# Redesigning a minibinder for a protoporphyrinogen oxidase flavodoxin domain

The target was the flavodoxin domain of menaquinone-dependent protoporphyrinogen IX oxidase from Clostridia.

Target sequence: MKTLIIYTSQTGFTKRYAEWLAERMSGDLLDLKNAQKKSADYFKDYDAICYGGWAMAGNIVKCKWFLEKAVNWKNKRLAMFCVGGSPNDNPDVEIFLQNALTDEQKKYIRVFYCQGGFNYEKVV

Starting binder: MVEFDEEGATWAEFLLMVEAILLELQYHIWREMGLSRGARRRVLRALRRTERRYRREVRATAARR

Predicted starting complex, target first:
């Protein structure tokens, strides 16, 4: 299975999760800016594509490009992960994941949440 | 760590592989940050549960072939 990991952050936990995933799956790693420069033919040989981004304001940062491409990749194995500061058991994380994708997109994409920083919600 | 068979993996198997690998790194990050043994154990339990689900899914796929 040929796997591509695309990520949007140059530093921090998002990149670290993307690098780990690529290493463990023996996949290729590509930042979003470079992924956006590739022709459609570049992606044809990948059996699986994963996109990682920062979780902010109910959204995965810059994910629009991936979601638009994914419409043409329904024959592939697709996943996303997002990195945020909230603990995994915070109810707001579950609500975020429920609303991150449309019901149609959930049929061929799964989103995972990764805690990657300090929990600022406990400061309230 | 469980060994993953990436060749011919189903979407269900792929998703469990991704989840397990992300949990592996989360465990290492929690350990580096010096989080409590309780917090790290919760991550490790989630990882072990995901690995068991992965092995079950792989066996189910093999039985269908």
């Amino acid at each position: 299975m040929k796997t591509l990991i695309i990520y949007t952050s140059q530093t921090g936990f998002t990149k670290r999760y993307a690098e780990w995933l690529a290493e463990r799956m023996s996949g290729d790693l590509l930042d979003l800016k470079n992924a956006q420069k590739k022709s459609a033919d570049y992606f044809k040989d990948y059996d699986a594509i994963c996109y990682g981004g920062w979780a902010m304001a109910g959204n995965i940062v810059k994910c629009k490009w991936f979601l638009e491409k994914a419409v043409n990749w329904k024959n592939k194995r697709l996943a996303m992960f997002c990195v945020g500061g909230s603990p995994n058991d915070n109810p707001d994380v579950e609500i975020f994941l429920q609303n991150a994708l449309t019901d149609e997109q959930k049929k061929y994409i799964r989103v995972f949440y990764c805690q990657g920083g300090f929990n600022y919600e406990k400061v309230v | 760590m469980v060994e993953f068979d990436e060749e011919g993996a189903t979407w269900a198997e792929f998703l469990l592989m991704v989840e397990a690998i992300l949990l592996e790194l989360q465990y290492h990050i929690w350990r580096e940050m010096g989080l409590s043994r309780g917090a790290r154990r919760r991550v490790l339990r989630a990882l072990r549960r995901t690995e068991r689900r992965y092995r079950r899914e792989v066996r189910a796929t093999a039985a269908r072939r």

Every structure and every effect on binding described here was computed, and none was measured.

## The N-terminal loop and the start of the helix

The first design, Trp11→Glu + Leu15→Ala, scored about level with the starting binder, which remained the incumbent. In the binder's first helix, Trp11 had lain against target Arg77 and Lys107 to Ile109, while glutamate kept only Arg77. Ala15 retained target Arg110 but lost Phe112. Large hydrophobic side chains therefore seemed dispensable here.

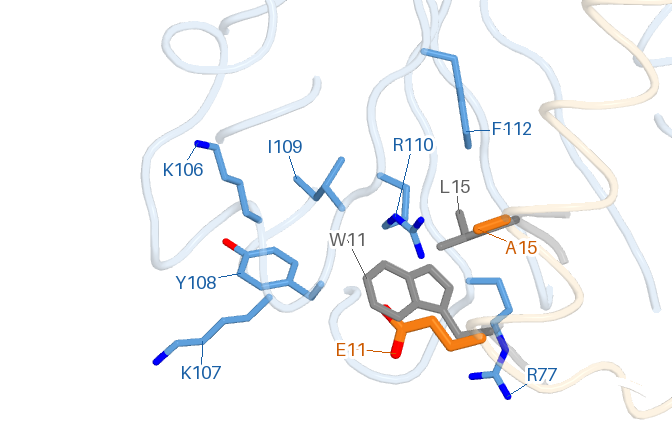
Trp11→Glu + Leu15→Ala near target Arg77, Tyr108, Arg110 and Phe112, with old side chains gray, new ones orange and target residues blue. Each close-up shows one of several predicted models, with close polar atoms joined by dashes; the description keeps to bonds found in a majority of the models.

Glu7→Phe + Thr10→Trp was predicted to bind far worse. In the binder's loop, Trp10 gained contact with target Met1 and Arg77, while Phe7 only grazed Lys74 and Arg77. Binder Ala9 lost its backbone hydrogen bond to Arg77, and binder Glu6 left target Met1 and Met25. The added bulk may have displaced the loop.

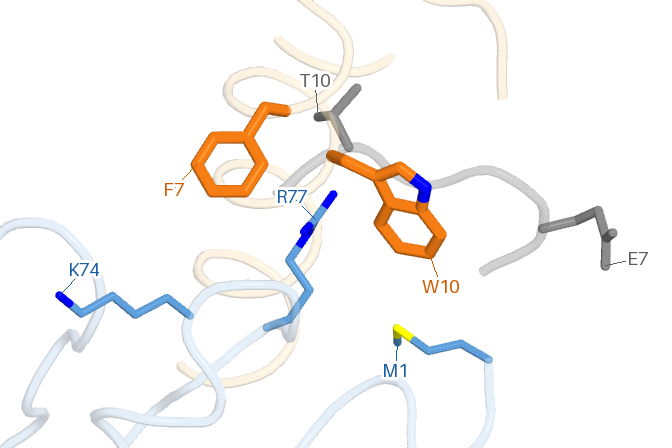
Glu7→Phe + Thr10→Trp near target Met1, Lys74 and Arg77, with the old binder laid onto the new pose.

With Phe4→Glu + Glu24→Gln, predicted binding was weaker. Both original residues had engaged target Arg24, Phe4 from the loop and Glu24 through a salt bridge from the helix. Glu4 found no lasting partner, and neutral Gln24 touched only target Trp20. Either loss could have mattered.

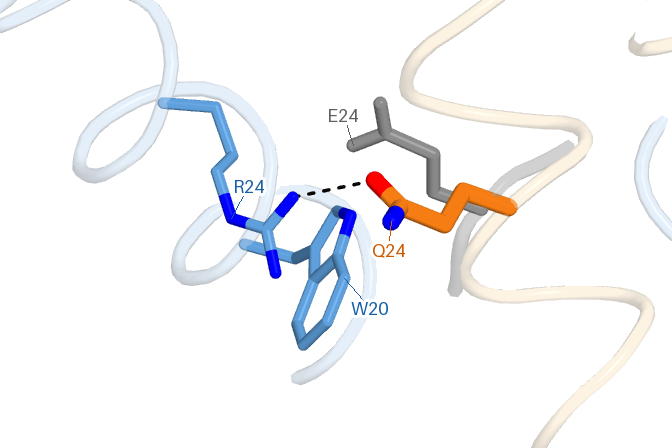
Glu24→Gln beside target Trp20 and Arg24.

Met1→Phe + Phe14→Val also scored below the incumbent. The new Phe1 lost methionine's contact with target Arg24. On the helix, Phe14 had filled a largely nonpolar patch of target Met1, Met25, Ala48 and Arg77 to Ala79. Valine reached only Met1 and was probably too small for the site.

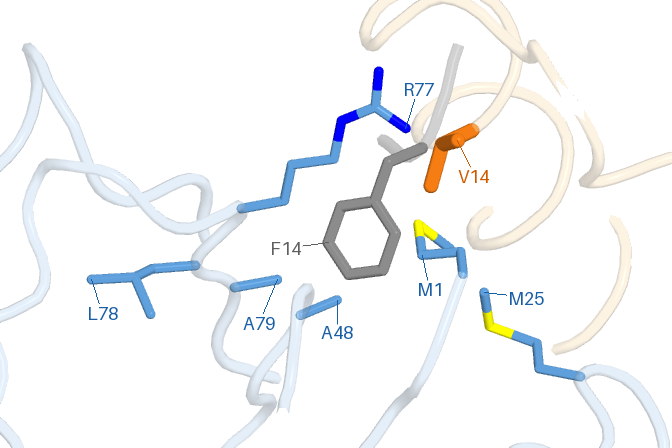
Phe14→Val among target Met1, Met25, Ala48, Arg77, Leu78 and Ala79.

Glu6→Thr + Trp11→Arg was predicted to bind better and became the incumbent. Thr6 kept glutamate's contacts with target Met1 and Met25 and added a backbone-to-backbone hydrogen bond with Met1, while binder Val2 gained a backbone hydrogen bond to target Arg24. Arg11 merely brushed the surface that tryptophan had covered. A better-seated loop could explain the gain, though neither mutation was tested alone.

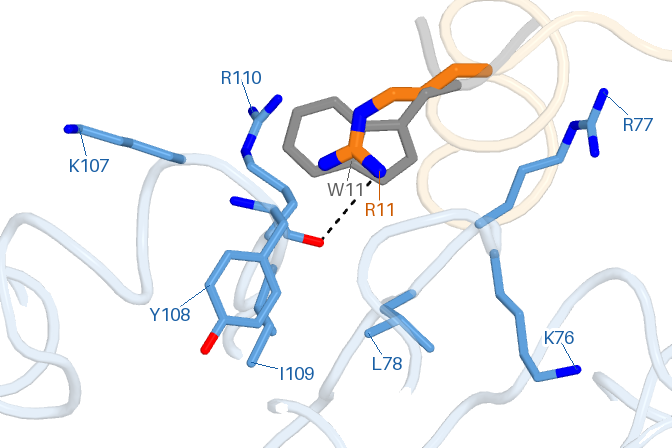
Trp11→Arg near target Arg77 and Lys107 to Arg110.

Phe4→Glu + Met17→Phe was expected to be a weaker binder than this new incumbent. On the helix, Phe17 simply took over methionine's contact with target Met25. Glu4 again failed to hold target Arg24, and binder Val2 and Thr6 lost contacts too, suggesting that Phe4 helped anchor the loop.

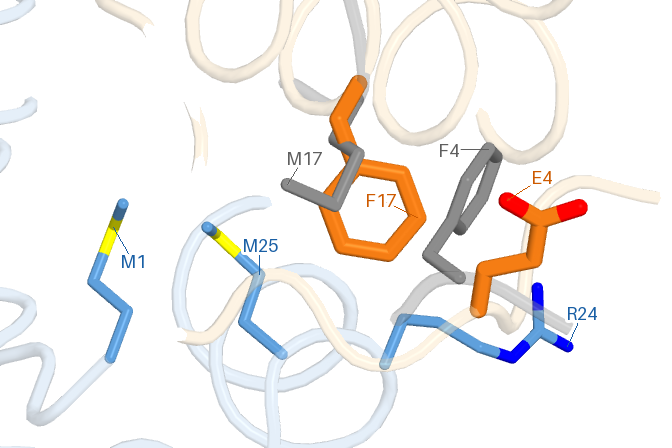
Phe4→Glu + Met17→Phe near target Met1, Arg24 and Met25.

Phe4→Asp + Thr10→Gln scored far below the incumbent. Gln10 hydrogen-bonded to target Arg77, which threonine had hardly reached, but Asp4 and binder Met1 and Val2 all lost hold of target Arg24. An acid might seem a natural partner for arginine, yet the flat phenyl ring apparently served better.

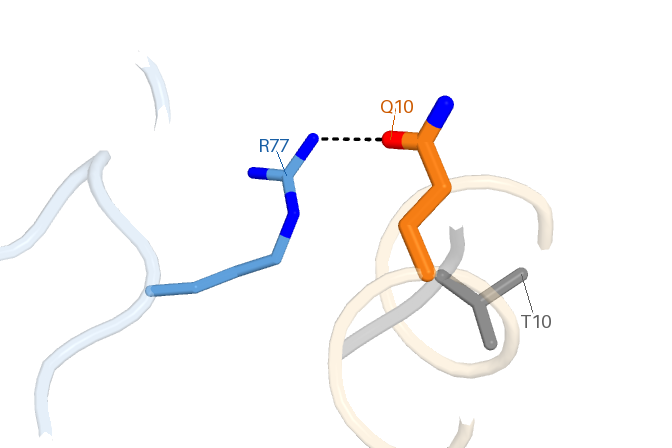
Thr10→Gln beside target Arg77.

## Along the helix and its neighboring loop

Predicted binding was stronger with Leu15→Asp + Trp30→Tyr, and both mutations were carried forward. Asp15 gave up target Phe112 but stayed beside Arg110, where a negative charge was plausibly welcome, although no salt bridge appeared. Tyr30 kept tryptophan's contact with target Gln115 and added a hydrogen bond to it. Either mutation may have supplied the gain.

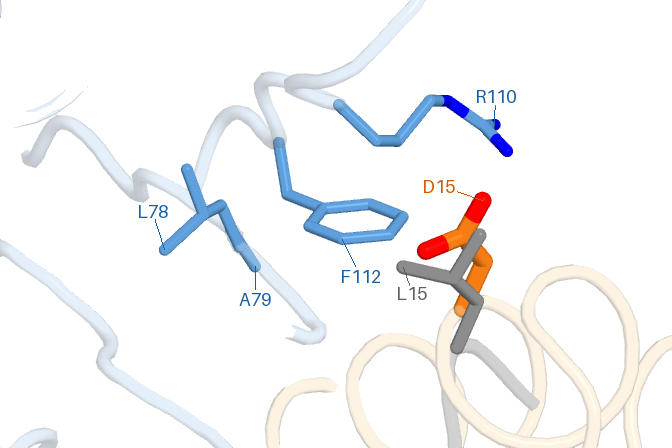
Leu15→Asp near target Arg110 and Phe112.

Arg11→Leu + Asp15→Asn left predicted binding essentially unchanged, so the incumbent stayed. Arg11 had by then been hydrogen-bonding to the backbone of target Lys76 and Tyr108, close to the like-charged Arg77. Leucine kept only the Arg77 contact, and Asn15 still met target Arg110. Neither charge looked essential, although opposing effects could have cancelled.

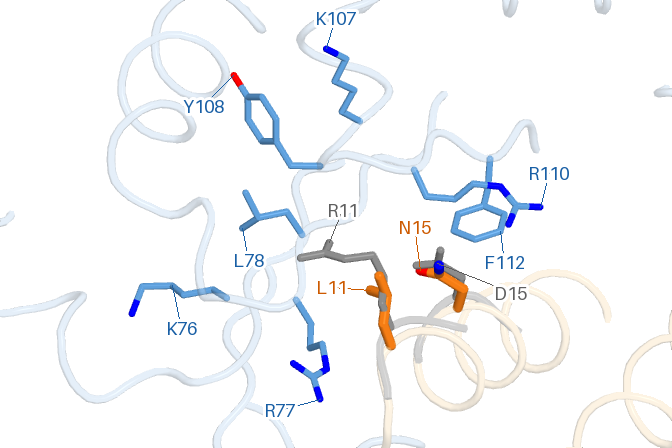
Arg11→Leu + Asp15→Asn near target Lys76, Arg77, Tyr108 and Arg110.

Ile21→Gln + Leu22→Met was predicted to bind far worse. Ile21 had nestled among Trp20, Leu21, Arg24 and Met25 of a target helix, and glutamine lost the nonpolar contacts with Trp20 and Met25. Met22 kept target Tyr17, Phe81 and Cys114 but exchanged Phe112 for Leu21. Placing a polar amide in this hydrophobic center was a likely cost.

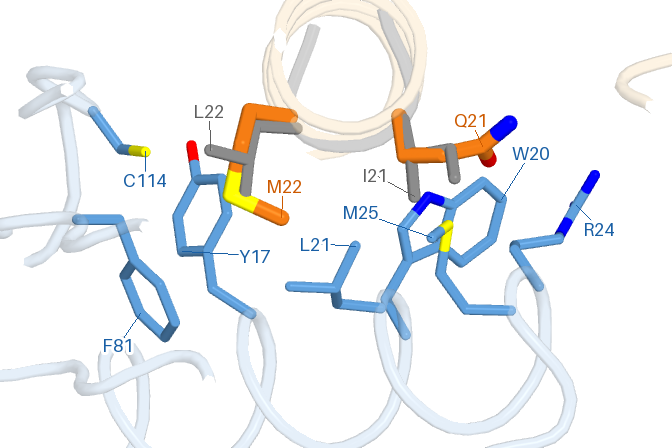
Ile21→Gln + Leu22→Met among target Tyr17, Trp20, Leu21, Met25, Phe81 and Cys114.

Phe4→Trp + Phe14→Met scored below the incumbent. Trp4 made only glancing contact with target Arg24, so an aromatic ring alone did not seem sufficient. Flexible Met14 retained target Met1 and Met25 but missed Ala48, Arg77 and Ala79, filling less of the patch than phenylalanine had.

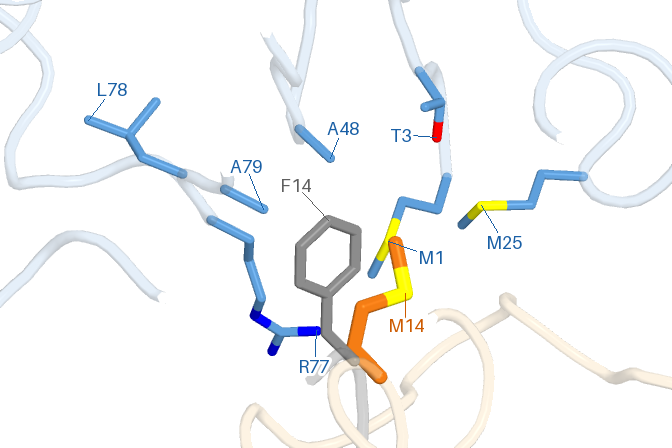
Phe14→Met among target Met1, Met25, Ala48, Arg77 and Ala79.

Val18→Phe + Met33→His gave weaker predicted binding. Phe18 added target Ile5 and Cys50 to valine's contacts, and His33 reached target Phe13 and Phe118, where methionine had no stable partner. However, binder Phe14 lost target Ala79, and binder Arg11 lost Tyr108. Despite its extra contacts, the larger residue at position 18 may have crowded the interface.

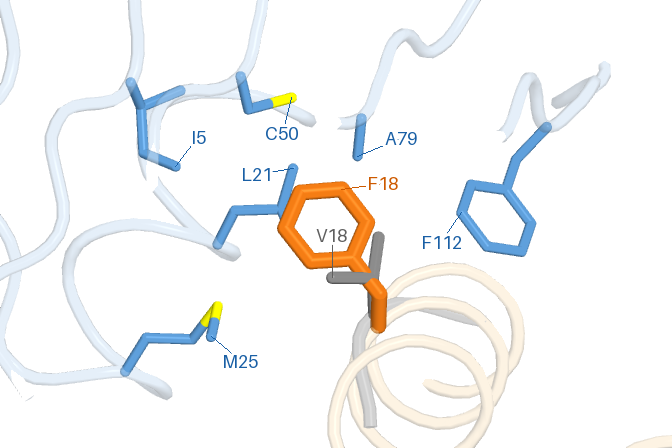
Val18→Phe among target Ile5, Leu21, Met25, Cys50, Ala79 and Phe112.

Thr10→Gln + Phe14→Met was expected to be a much weaker binder. Gln10, like threonine, only skimmed target Arg77, and Met14 again missed target Ala48 and Ala79. Binder Arg11 also lost its hydrogen bonds to the target backbone. Poorer filling by methionine probably contributed, but the contacts did not fully explain so large a drop.

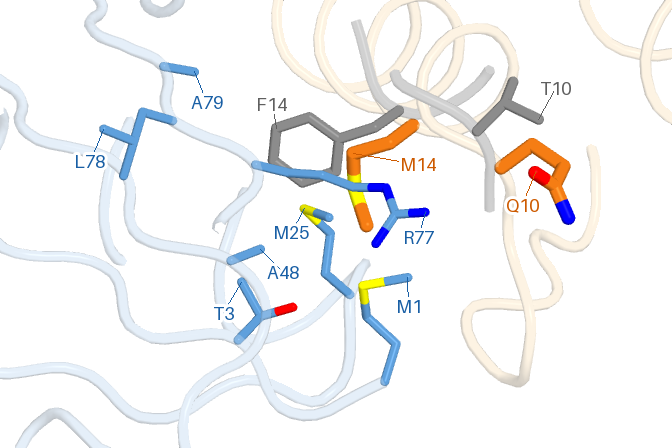
Thr10→Gln + Phe14→Met near target Met1, Met25, Ala48, Arg77 and Ala79.

Arg11→Glu + Glu24→Asp was predicted to bind worse. Glu11 kept only target Arg77, while the shorter Asp24 lost both the salt bridge to target Arg24 and a hydrogen bond to Trp20. Because Glu11 had been tolerated in the first design, albeit in a different background, the shortened acid was the likelier cause.

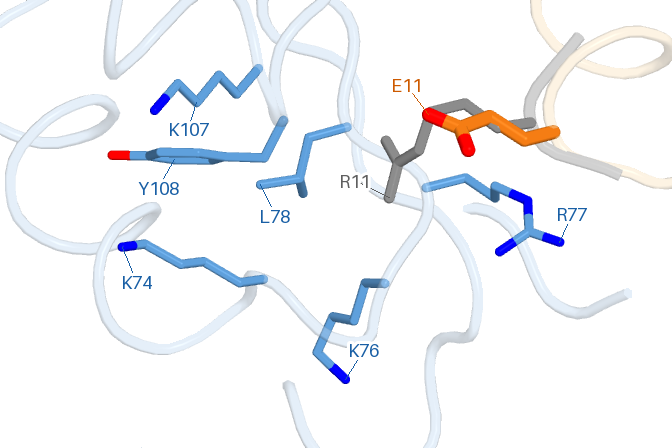
Arg11→Glu near target Lys76, Arg77 and Tyr108.

## The helix end near target Phe13 and Phe118

Ala9→Pro + Met33→Phe scored about the same as the incumbent and was not kept. In the loop, Pro9 preserved the backbone hydrogen bond to target Arg77 and touched target Met1. Phe33 met target Phe13 and Phe118, a chemically suitable aromatic pairing. The contacts did not explain why these additions brought no net gain.

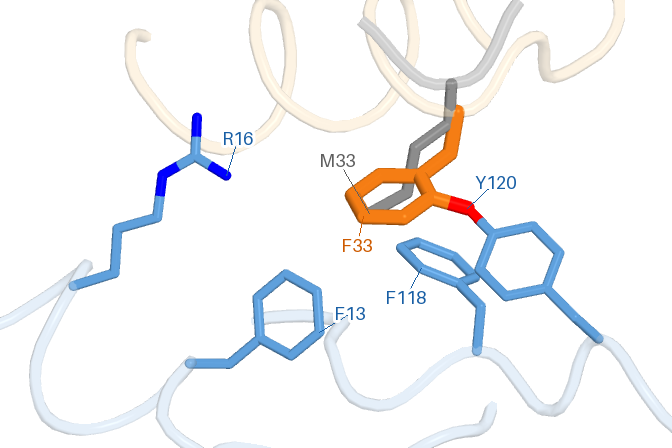
Met33→Phe beside target Phe13 and Phe118.

Leu25→Arg + Met33→Phe was predicted to bind better and replaced the incumbent. Arg25 kept leucine's contacts with target Tyr17 and Trp20 and hydrogen-bonded to the backbone of Arg16, despite their like charges. Phe33 again met target Phe13 and Phe118, with binder Ile29 and Tyr30 also reaching Phe118. The previous design hinted that Arg25 mattered, but Pro9 could have masked a benefit from Phe33.

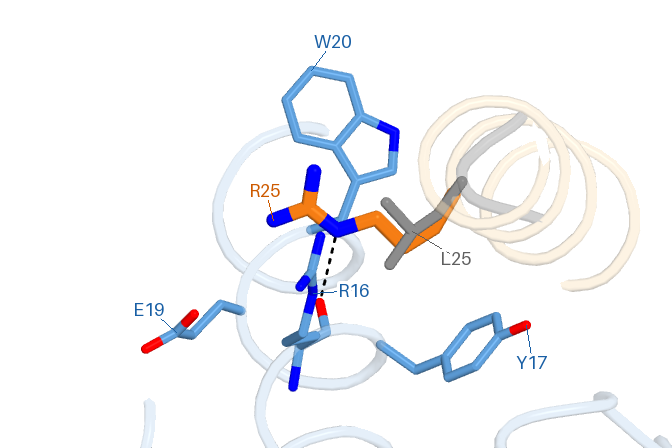
Leu25→Arg near target Arg16, Tyr17 and Trp20.

## The interface as a whole

The best design carried Glu6→Thr + Trp11→Arg + Leu15→Asp + Leu25→Arg + Trp30→Tyr + Met33→Phe. It was predicted to bind far better than the starting binder, with a confidently modelled interface.

Final binder: MVEFDTEGATRAEFDLMVEAILLERQYHIYREFGLSRGARRRVLRALRRTERRYRREVRATAARR

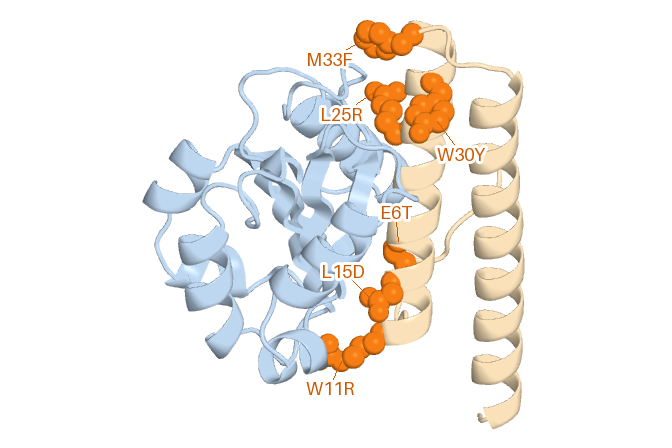
The final complex, with the target pale blue, the binder pale orange and the side chains that differ from the start as orange spheres.

Although mutations always came in pairs, the predictions favored a consistent hydrophobic core: binder Phe14 in the patch around target Met25, Ala48 and Ala79, a compact Val18, and aliphatic Ile21 and Leu22 against target Trp20, Leu21, Phe81 and Phe112. Around target Arg24, they favored phenylalanine at binder position 4 and the reach and charge of glutamate at position 24.

At the edges, they favored designs with Thr6 beside target Met1, Arg25 hydrogen-bonded to the target backbone, and aromatic Tyr30 and Phe33 near target Gln115, Phe13 and Phe118. Binder positions 11 and 15 accepted varied side chains.

The changes to avoid, on these predictions, were replacing binder Phe4 or Phe14, enlarging Thr10 or Val18, making Ile21 polar, and shortening or neutralizing Glu24.